Residue Swaps in a Three-Helix Minibinder Against a Streptomyces Ester Cyclase

The target is an ester cyclase from Streptomyces, and the sequence used here may be only one domain of it.

Target sequence: MTAADVYRTIIEDVVGLGDVELADKLFADDFVAHRTGLHTSFALLGGPPPAPGAELPGKRRFLQGLSRIKASFPDWSCTIHHCVADTELVAGAFTVSGSFTGSEPFLGLPPNGRRFAFEEAGILRIRDGQAVEGWFVGDELAFVNTLTDLGLHT

The binder is a 70-residue minibinder, and its starting sequence serves as the first incumbent, the design against which each variant is compared.

Starting binder: NQPIPYLIDFAEKEIGDFQYYIENLGGDTEENRQKLAKAKALLVQMKAAAEAGDNRAFLLTFFKILDALS

The predicted pose of the binder on its target:
């Protein structure tokens, strides 16, 4: 599999569909995920910003986070558009969609049945067919606007 | 529908959202102003790499933008 193939599989089948067995194969044990952009979502919804250490989960912590996402959004889905790769780095953008129909609150909001779609981008460092490090950012204002009626504009 | 223009638009949007956070949502600190300035400078380099067809420089600058805004 090329680095781009690994990236596409991770975004659509692991992050989107939640395939845990495939995640165990495609992620290095010492995988590190970095996430930016949640500061805006927390500020808008009245919560504290995330602690800096929360941005450095290992493989197990990353997969646990995906489980929590599915608990709020059972139909969470990712559709990749295109990606660009060089050697071990792959960057891409993808649409995240779903409905807030799960059992768990998200950022303090109770499930409200709203359907959403927003854009996210990510970079993975791929070595020997496995993700070793990743950076993710989502269009948080679009997401919050969809889950609420705040009517935010940027 | 190439990934290069799409990722540039995304980087612009994320920088704008971070600026909105600084200006409107209590994020106005010296550290965040420095992150915003760094990300804006990197966006110029990202666009130059795209114009040059230099995918490696493009990916490295996009990575640096996301890292700066982390």
């Amino acid at each position: 599999m090329t680095a781009a193939d690994v990236y596409r599989t991770i975004i659509e089948d692991v992050v989107g569909l939640g395939d845990v067995e495939l995640a165990d194969k495609l992620f290095a044990d010492d995988f590190v995920a970095h996430r930016t952009g949640l500061h805006t979502s927390f500020a808008l919804l009245g919560g504290p910003p995330p602690a800096p250490g929360a941005e450095l989960p290992g493989k197990r912590r990353f997969l646990q986070g995906l489980s929590r996402i599915k608990a709020s959004f059972p139909d969470w889905s990712c559709t990749i558009h295109h990606c660009v790769a060089d050697t071990e780095l792959v960057a891409g953008a993808f649409t995240v969609s779903g409905s807030f129909t799960g059992s768990e609150p998200f950022l303090g909001l109770p499930p409200n049945g709203r359907r959403f779609a927003f854009e996210e981008a990510g970079i993975l460092r791929i070595r020997d067919g496995q993700a070793v490090e990743g950076w993710f950012v989502g269009d948080e204002l679009a997401f919050v606007n969809t889950l609420t009626d705040l009517g935010l504009h940027t | 529908n190439q990934p290069i223009p799409y990722l540039i638009d995304f980087a612009e949007k994320e920088i704008g959202d971070f600026q909105y956070y600084i200006e409107n949502l209590g994020g106005d600190t010296e550290e965040n102003r420095q992150k915003l300035a760094k990300a804006k400078a990197l966006l110029v380099q990202m666009k130059a790499a795209a114009e040059a067809g230099d995918n490696r420089a493009f990916l490295l600058t996009f990575f640096k933008i996301l890292d700066a805004l982390s």

Everything reported below, structures and outcomes alike, is computed by a structural model; the effects are likely, but none has been verified by measurement.

In the starting model the binder lies across a largely greasy patch of target strands, using its first and third helices. From helix 3, Leu59 sits among the target's Val84, Ala85, Asp86, Leu89 and Ala91, while Phe62, Phe63 and Leu66 continue along Ala91, Ile123, Trp135 and Val137. From helix 1, Phe10 covers the strand residues Glu119 to Ala121 and Val137, and Tyr21 reaches His39 and Ala43. Charge frames the patch: binder Arg56 pairs with the target's Asp86 and binder Lys13 with its Asp139, but binder Glu14 and Asp17 also lie near Asp139, like charge facing like.

1. The first variant carries two swaps, methionine in place of Leu25 and isoleucine in place of Leu66. Leu25, in the loop after helix 1, touches the target's Ala43 and Leu44; Leu66, late in helix 3, touches Val137. With both swaps, the predicted affinity of the binder for the target falls sharply, and the incumbent stays. The model gives no trustworthy placement for the new side chains, so the contacts do not explain the loss, nor can it be assigned to either swap.

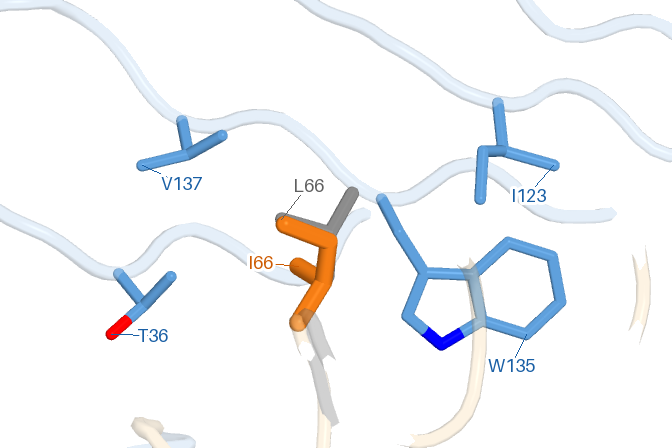
Isoleucine (orange) in place of the binder's Leu66 (gray), with the target's Thr36, Ile123, Trp135 and Val137 in blue. These views use one predicted model apiece and draw its polar contacts as dashes; the text goes by what most predictions agree on, which may be fewer bonds.

2. The next variant isolates position 66, with methionine in place of Leu66, the residue that rests on the target's Val137. If this swap is made, the binder is predicted to bind the target worse, and the incumbent is kept. Methionine is also greasy, so lost hydrophobicity is an unlikely cause; the longer, more flexible chain may simply fit less well, though the pose is too uncertain to show it.

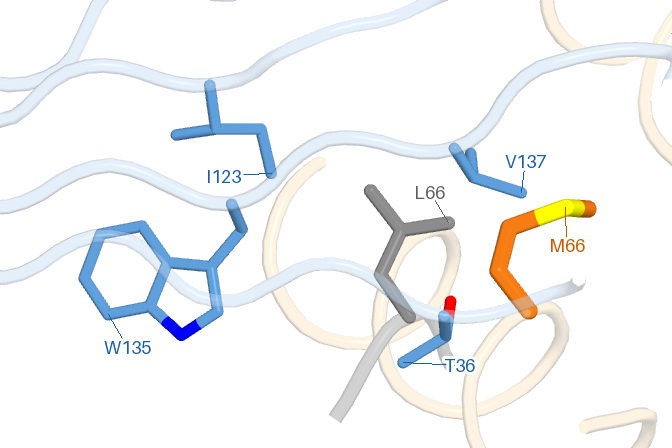
Methionine in place of the binder's Leu66, beside the target's Thr36, Ile123, Trp135 and Val137.

3. Two helix 3 swaps come together here: phenylalanine in place of Leu60, which only grazes the target's Leu89, and alanine in place of Phe62, which lies against Ala91 and Ile123. Predicted classification of the pair: strongly affinity-reducing. The incumbent is unchanged. No reliable new contacts can be read, but alanine offers far less greasy surface than phenylalanine, which may contribute; the share due to position 60 is unknown.

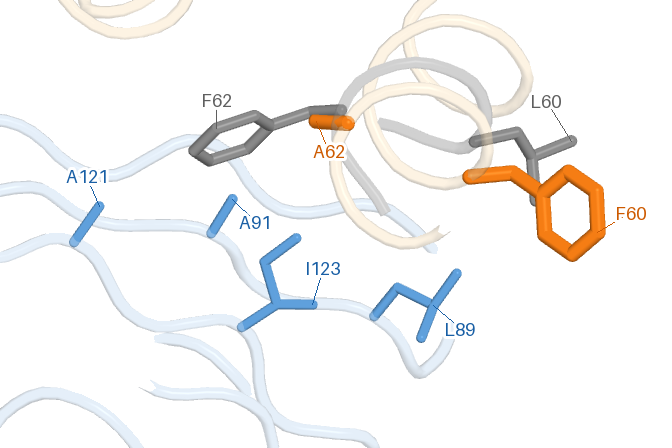
Phenylalanine in place of the binder's Leu60 and alanine in place of its Phe62, near the target's Leu89, Ala91, Ala121 and Ile123.

4. This variant has isoleucine in place of Arg56, the helix 3 residue that forms a salt bridge with the target's Asp86. Scored against the incumbent, its predicted binding is judged far worse, and it is not carried forward. The interface is not modelled with confidence, yet isoleucine has no charge with which to answer Asp86, and the lost pairing is a plausible reason.

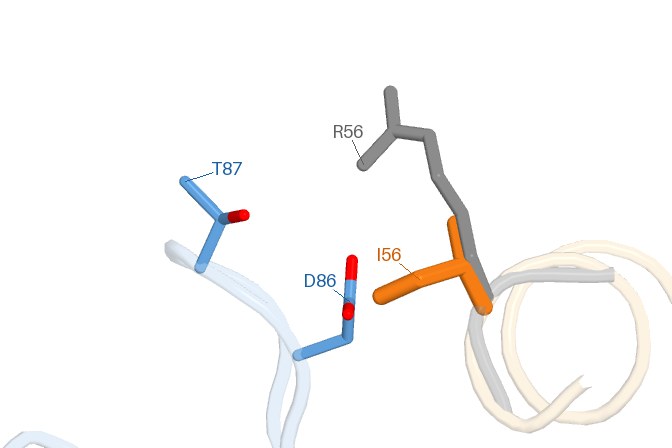
Isoleucine in place of the binder's Arg56, laid onto the earlier design's pose, with the target's Asp86 and Thr87.

5. Asparagine in place of Tyr6 changes the start of helix 1, where the tyrosine leans on the target's Ala93 and Glu119 and hydrogen-bonds to Glu119. With this swap, the affinity is predicted to fall steeply, so the incumbent remains. The new pose cannot be trusted in detail. Asparagine is smaller and lacks an aromatic ring, so reduced packing probably matters.

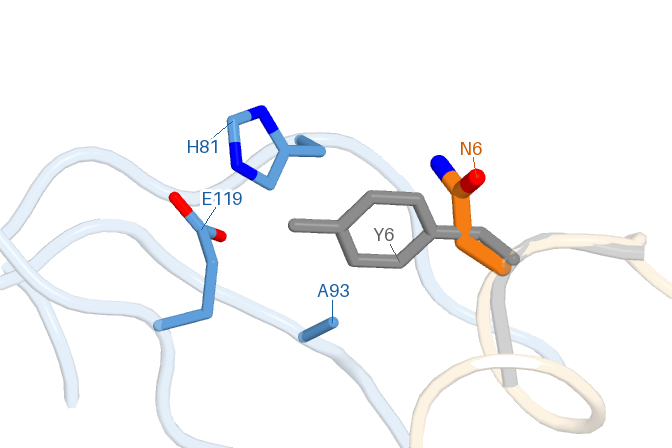
Asparagine in place of the binder's Tyr6, laid onto the earlier design's pose, with the target's His81, Ala93 and Glu119.

6. Glutamate in place of Asp67 alters a helix 3 residue with no steady contact to the target. If this swap is made, the binder is expected to bind about equally well, and the incumbent is retained. Glu67 also finds no steady partner. Elsewhere, binder Gln2 gains contact with the target's His82 while Tyr6 loses its hold on Ala93 and Glu119. The similar outcome fits a swap that preserves charge at a site doing little work.

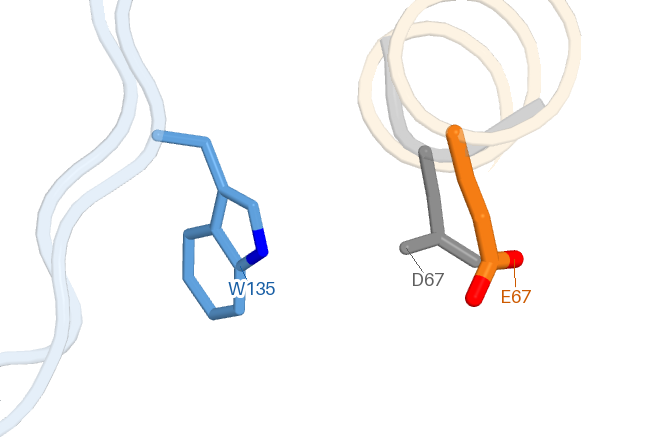
Glutamate in place of the binder's Asp67, with the target's Trp135.

7. Phenylalanine in place of Tyr21 and tyrosine in place of Phe58 are made together. Tyr21, on helix 1, touches the target's His39 and Ala43; Phe58, on helix 3, touches Val84. Predicted classification: strongly affinity-reducing, with the incumbent unchanged. The two swaps remove one hydroxyl and add another, and the added one may suit greasy Val84 poorly. With no dependable pose, this remains a guess, and the swaps cannot be separated.

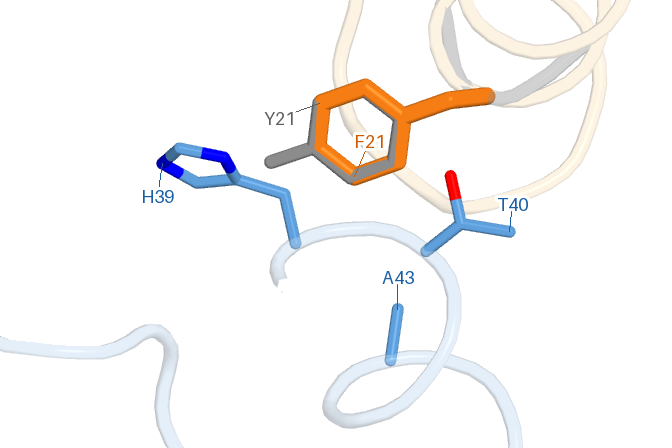
Phenylalanine in place of the binder's Tyr21, laid onto the earlier design's pose, with the target's His39, Thr40 and Ala43.

8. Alanine in place of Pro3 is made at the start of helix 1, where the proline lies against the target's His82 and Cys83. Scored against the incumbent, its predicted binding is judged better, and this variant becomes the new incumbent. Ala3 keeps both contacts and adds Val84. Nearby, Asn1 hydrogen-bonds to the backbone of Cys83 and Gln2 to His82, while Tyr6 gives up its bond to Glu119. Proline is the more rigid residue, so its removal may let this end settle closer.

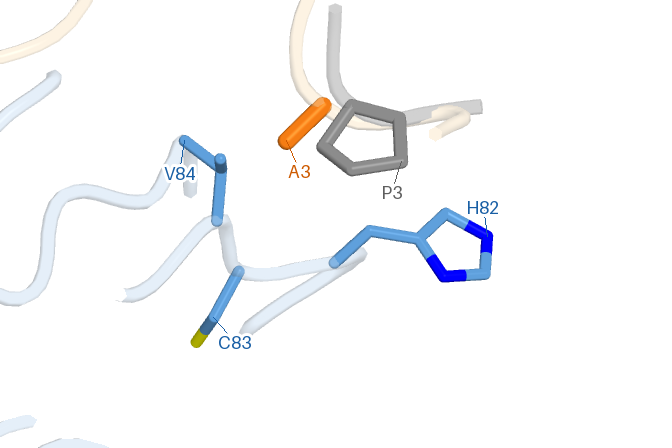
Alanine in place of the binder's Pro3, with the target's His82, Cys83 and Val84.

9. Proline in place of Leu59 and methionine in place of Phe62 fall in the middle of helix 3. Leu59 touches the target's Val84, Ala85, Asp86, Leu89 and Ala91; Phe62 touches Ala91 and Ile123. With both swaps, the predicted affinity drops severely, and the Ala3 design stays the incumbent. Proline disrupts helices, a likely contributor, but the pose is unresolved and methionine's part is not isolated.

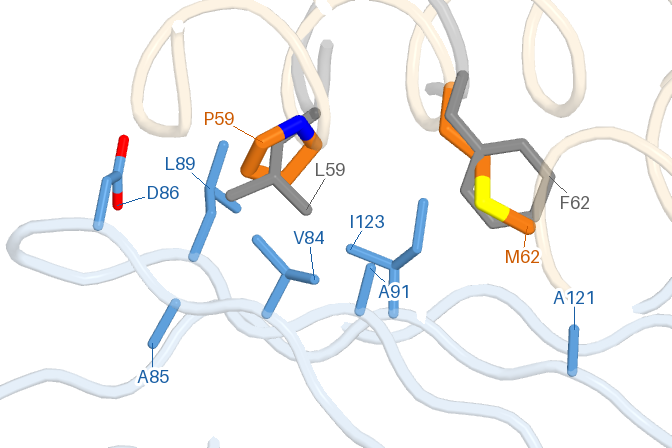
Proline in place of the binder's Leu59 and methionine in place of its Phe62, among the target's Val84, Ala85, Asp86, Leu89, Ala91, Ala121 and Ile123.

10. Lysine in place of Asn55 and leucine in place of Phe63 are again both on helix 3. Asn55 touches the target's Val84, and Phe63 touches Trp135. If these swaps are made, the binder is predicted to bind the target far better, and the pair is carried forward as the new incumbent. Lys55 now reaches Val84, Ala85 and Asp86 and hydrogen-bonds to the backbone of Ala85; Leu63 meets Ile123 as well as Trp135. Arg56 also gains a salt bridge with Glu88. Lysine's positive charge suits this acidic edge, though the gain belongs to the pair.

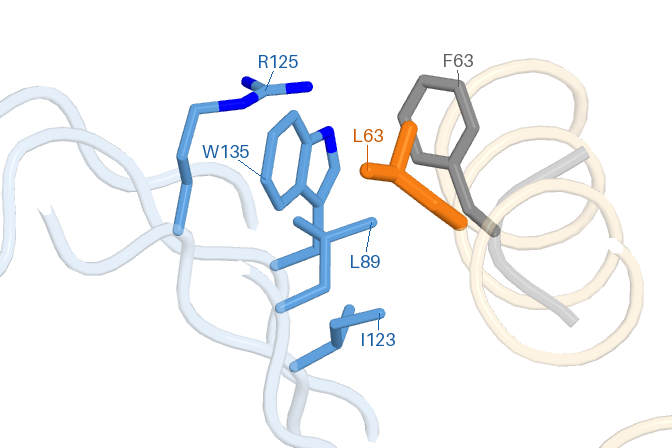
Leucine in place of the binder's Phe63, with the target's Leu89, Ile123, Arg125 and Trp135.

11. Tryptophan in place of Phe10 enlarges a helix 1 residue that lies over the target's Glu119, Glu120, Ala121, Val137 and Gly138. Predicted classification: affinity-neutral, so the incumbent stays. Trp10 keeps every one of these contacts and adds Asp139, but Asn1 loses its bond to Cys83 and Asp17 its bonds to Thr40 and Thr154. Gains and losses may roughly cancel.

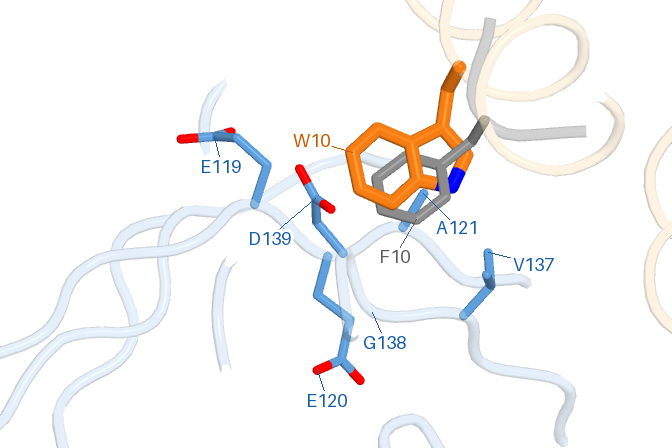
Tryptophan in place of the binder's Phe10, with the target's Glu119, Glu120, Ala121, Val137, Gly138 and Asp139.

12. Leucine in place of Phe62 and serine in place of Leu66 trim helix 3. Phe62 covers the target's Ala91 and Ile123; Leu66 covers Trp135 and Val137, and its backbone hydrogen-bonds to Thr36. Scored against the incumbent, the variant's predicted binding is judged worse, and it is set aside. Leu62 keeps only Ile123, and Ser66 only Trp135. Serine is small and polar, a poor match for this greasy surface, but the two effects are not separated.

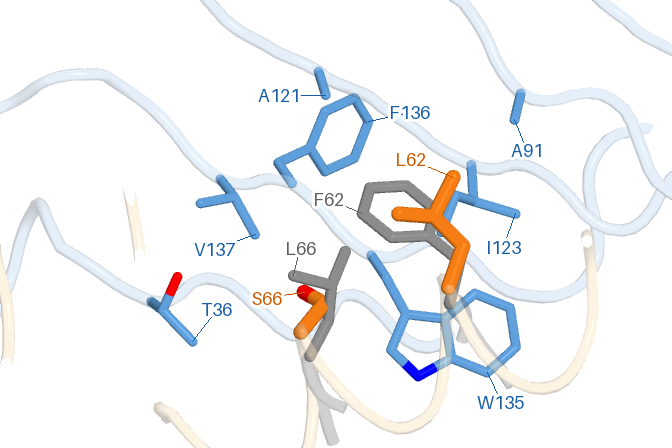
Leucine in place of the binder's Phe62 and serine in place of its Leu66, near the target's Thr36, Ala91, Ala121, Ile123, Trp135, Phe136 and Val137.

13. Serine in place of Leu7 and asparagine in place of Tyr21 both alter helix 1. Leu7 rests on the target's Ala91 and Gly92, and Tyr21 on His39, Thr40 and Ala43. With these swaps, the affinity is predicted to fall, and the incumbent is unchanged. The binder shifts to a different pose, in which Ser7 makes only faint contact with Leu109 and Thr148 and Asn21 has no steady partner. Losing two greasy anchors at once may loosen the original placement.

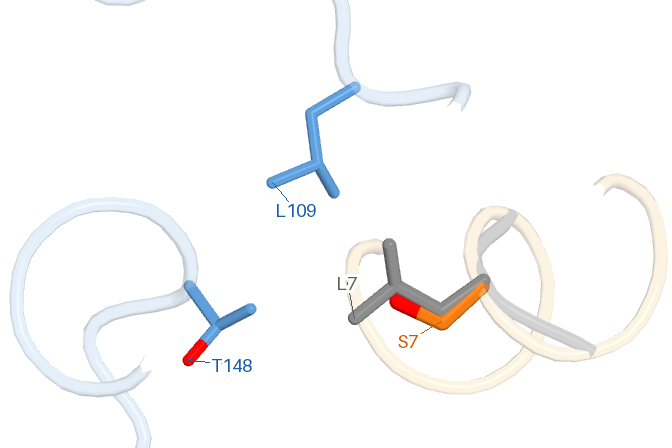
Serine in place of the binder's Leu7, with the old binder laid onto the new pose and the target's Leu109 and Thr148 drawn.

14. Lysine in place of Leu59 tests the centre of helix 3 alone, where the leucine touches the target's Val84, Ala85, Asp86, Leu89, Ala91 and Ile123. If this swap is made, the binder is predicted to bind far worse, and the incumbent holds. Lys59 does form a salt bridge with Asp86 and still touches Val84, Leu89 and Ala91, but Ala85 and Ile123 are lost. The likely cost is a charge placed among greasy neighbours.

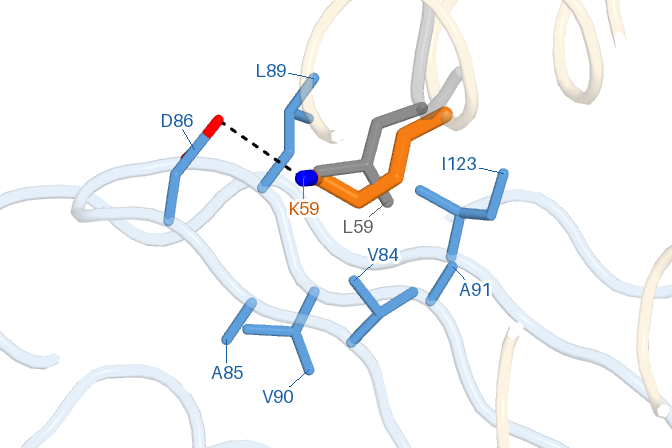
Lysine in place of the binder's Leu59, with the target's Val84, Ala85, Asp86, Leu89, Val90, Ala91 and Ile123.

15. Glutamate in place of Leu60 changes a helix 3 residue whose one target contact is Leu89. Predicted classification: affinity-neutral, and the incumbent is retained. Glu60 still touches Leu89, although Arg56 now comes near the target's Arg125, like charge to like. A single contact, kept after the swap, is consistent with so small an effect.

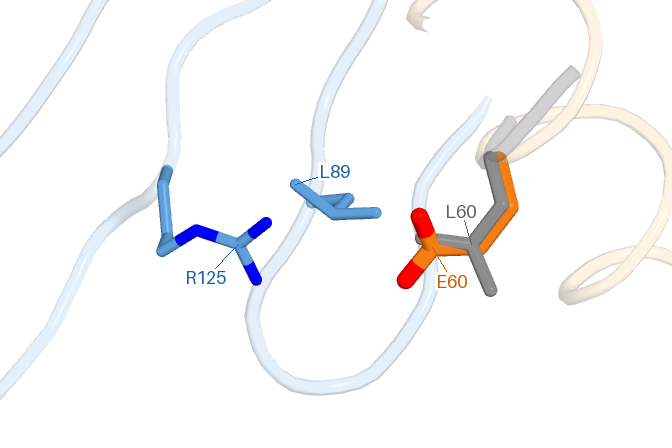
Glutamate in place of the binder's Leu60, with the target's Leu89 and Arg125.

16. Tryptophan in place of Phe10 returns, now joined by phenylalanine in place of Asp17. Phe10 has the contacts described for variant 11; Asp17 hydrogen-bonds to the target's Thr154 and, through its backbone, to Thr40. Scored against the incumbent, the pair's predicted binding is judged better, and it becomes the new incumbent. Phe17 touches Gly37, Thr40, Ser41, Leu141 and Thr154 and keeps the backbone bond. Since tryptophan alone is neutral, the gain appears to need Phe17, which also removes a negative charge from near Asp139.

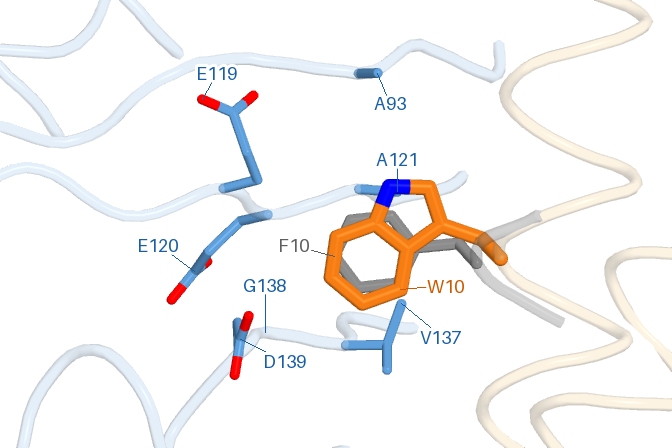
Tryptophan in place of the binder's Phe10, with the target's Ala93, Glu119, Glu120, Ala121, Val137, Gly138 and Asp139.

17. Phenylalanine in place of Leu59 keeps the central helix 3 position greasy but makes it larger and aromatic; the leucine's six target contacts are those listed for variant 14. With this swap, the affinity is predicted to fall drastically, and the incumbent stays. No firm pose emerges, but the bulkier ring may not fit the space leucine fills.

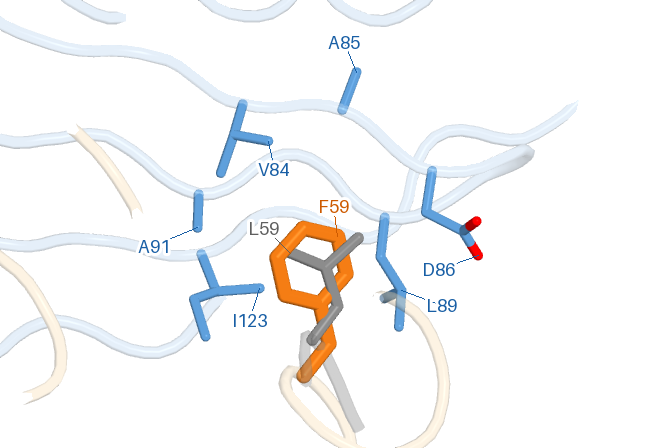
Phenylalanine in place of the binder's Leu59, with the target's Val84, Ala85, Asp86, Leu89, Ala91 and Ile123.

18. Aspartate in place of Ala3 is paired with tyrosine in place of Leu59. Ala3 touches the target's His82, Cys83 and Val84; Leu59 has the same central contacts as before. If both swaps are made, the binder is predicted to bind far worse, and the incumbent is kept. The modelled contacts are too uncertain to interpret. Tyrosine's size at 59 is a likely problem, while the effect of Asp3 remains unisolated.

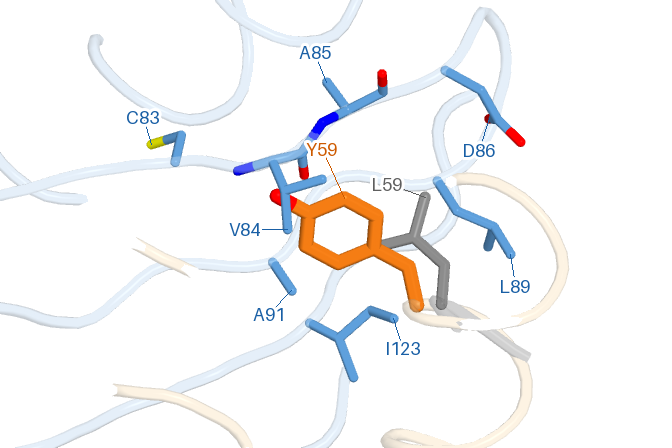
Tyrosine in place of the binder's Leu59, laid onto the earlier design's pose, with the target's Cys83, Val84, Ala85, Asp86, Leu89, Ala91 and Ile123.

The best design overall is therefore variant 16, which carries Ala3, Trp10, Phe17, Lys55 and Leu63 and is predicted to bind far better than the starting design.

Final binder: NQAIPYLIDWAEKEIGFFQYYIENLGGDTEENRQKLAKAKALLVQMKAAAEAGDKRAFLLTFLKILDALS

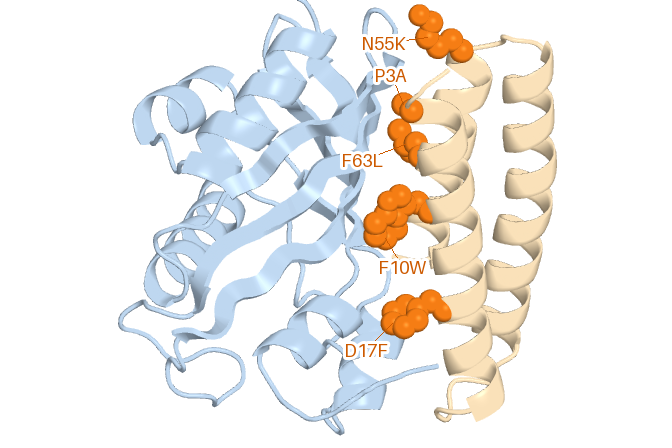
The whole final complex, with the target in pale blue, the binder in pale orange and the side chains that differ from the start as orange spheres.

What this target wants from a binder, as far as the predictions favor anything, is a greasy helix 3 closely matched to its strands. Position 59 is the clearest case: leucine is favored, while lysine and phenylalanine each fail alone, and proline and tyrosine fail in company. Leucine is also favored at 66, where methionine alone is worse and isoleucine and serine lose in pairs. Phenylalanine looks best kept at 62, although its replacements are never tested singly. At the acidic edge near Asp86 and Glu88, the predictions favor arginine at 56, and lysine at 55 in combination with leucine at 63.

On helix 1, an aromatic residue is favored at 6, and its hydrogen bond to Glu119 seems dispensable, since the bond is lost in a better design. Alanine suits position 3 better than proline. Phenylalanine at 17 appears helpful beside tryptophan at 10, though it is untested alone. Leu7 and Tyr21 are safer kept, with the doubt that their swaps always come in pairs. Positions 60 and 67 tolerate an acidic residue and offer little to gain from the swaps tried. The main things to avoid are charge or extra bulk at 59, loss of the positive charge at 56, and small polar residues where the binder meets the greasy strands.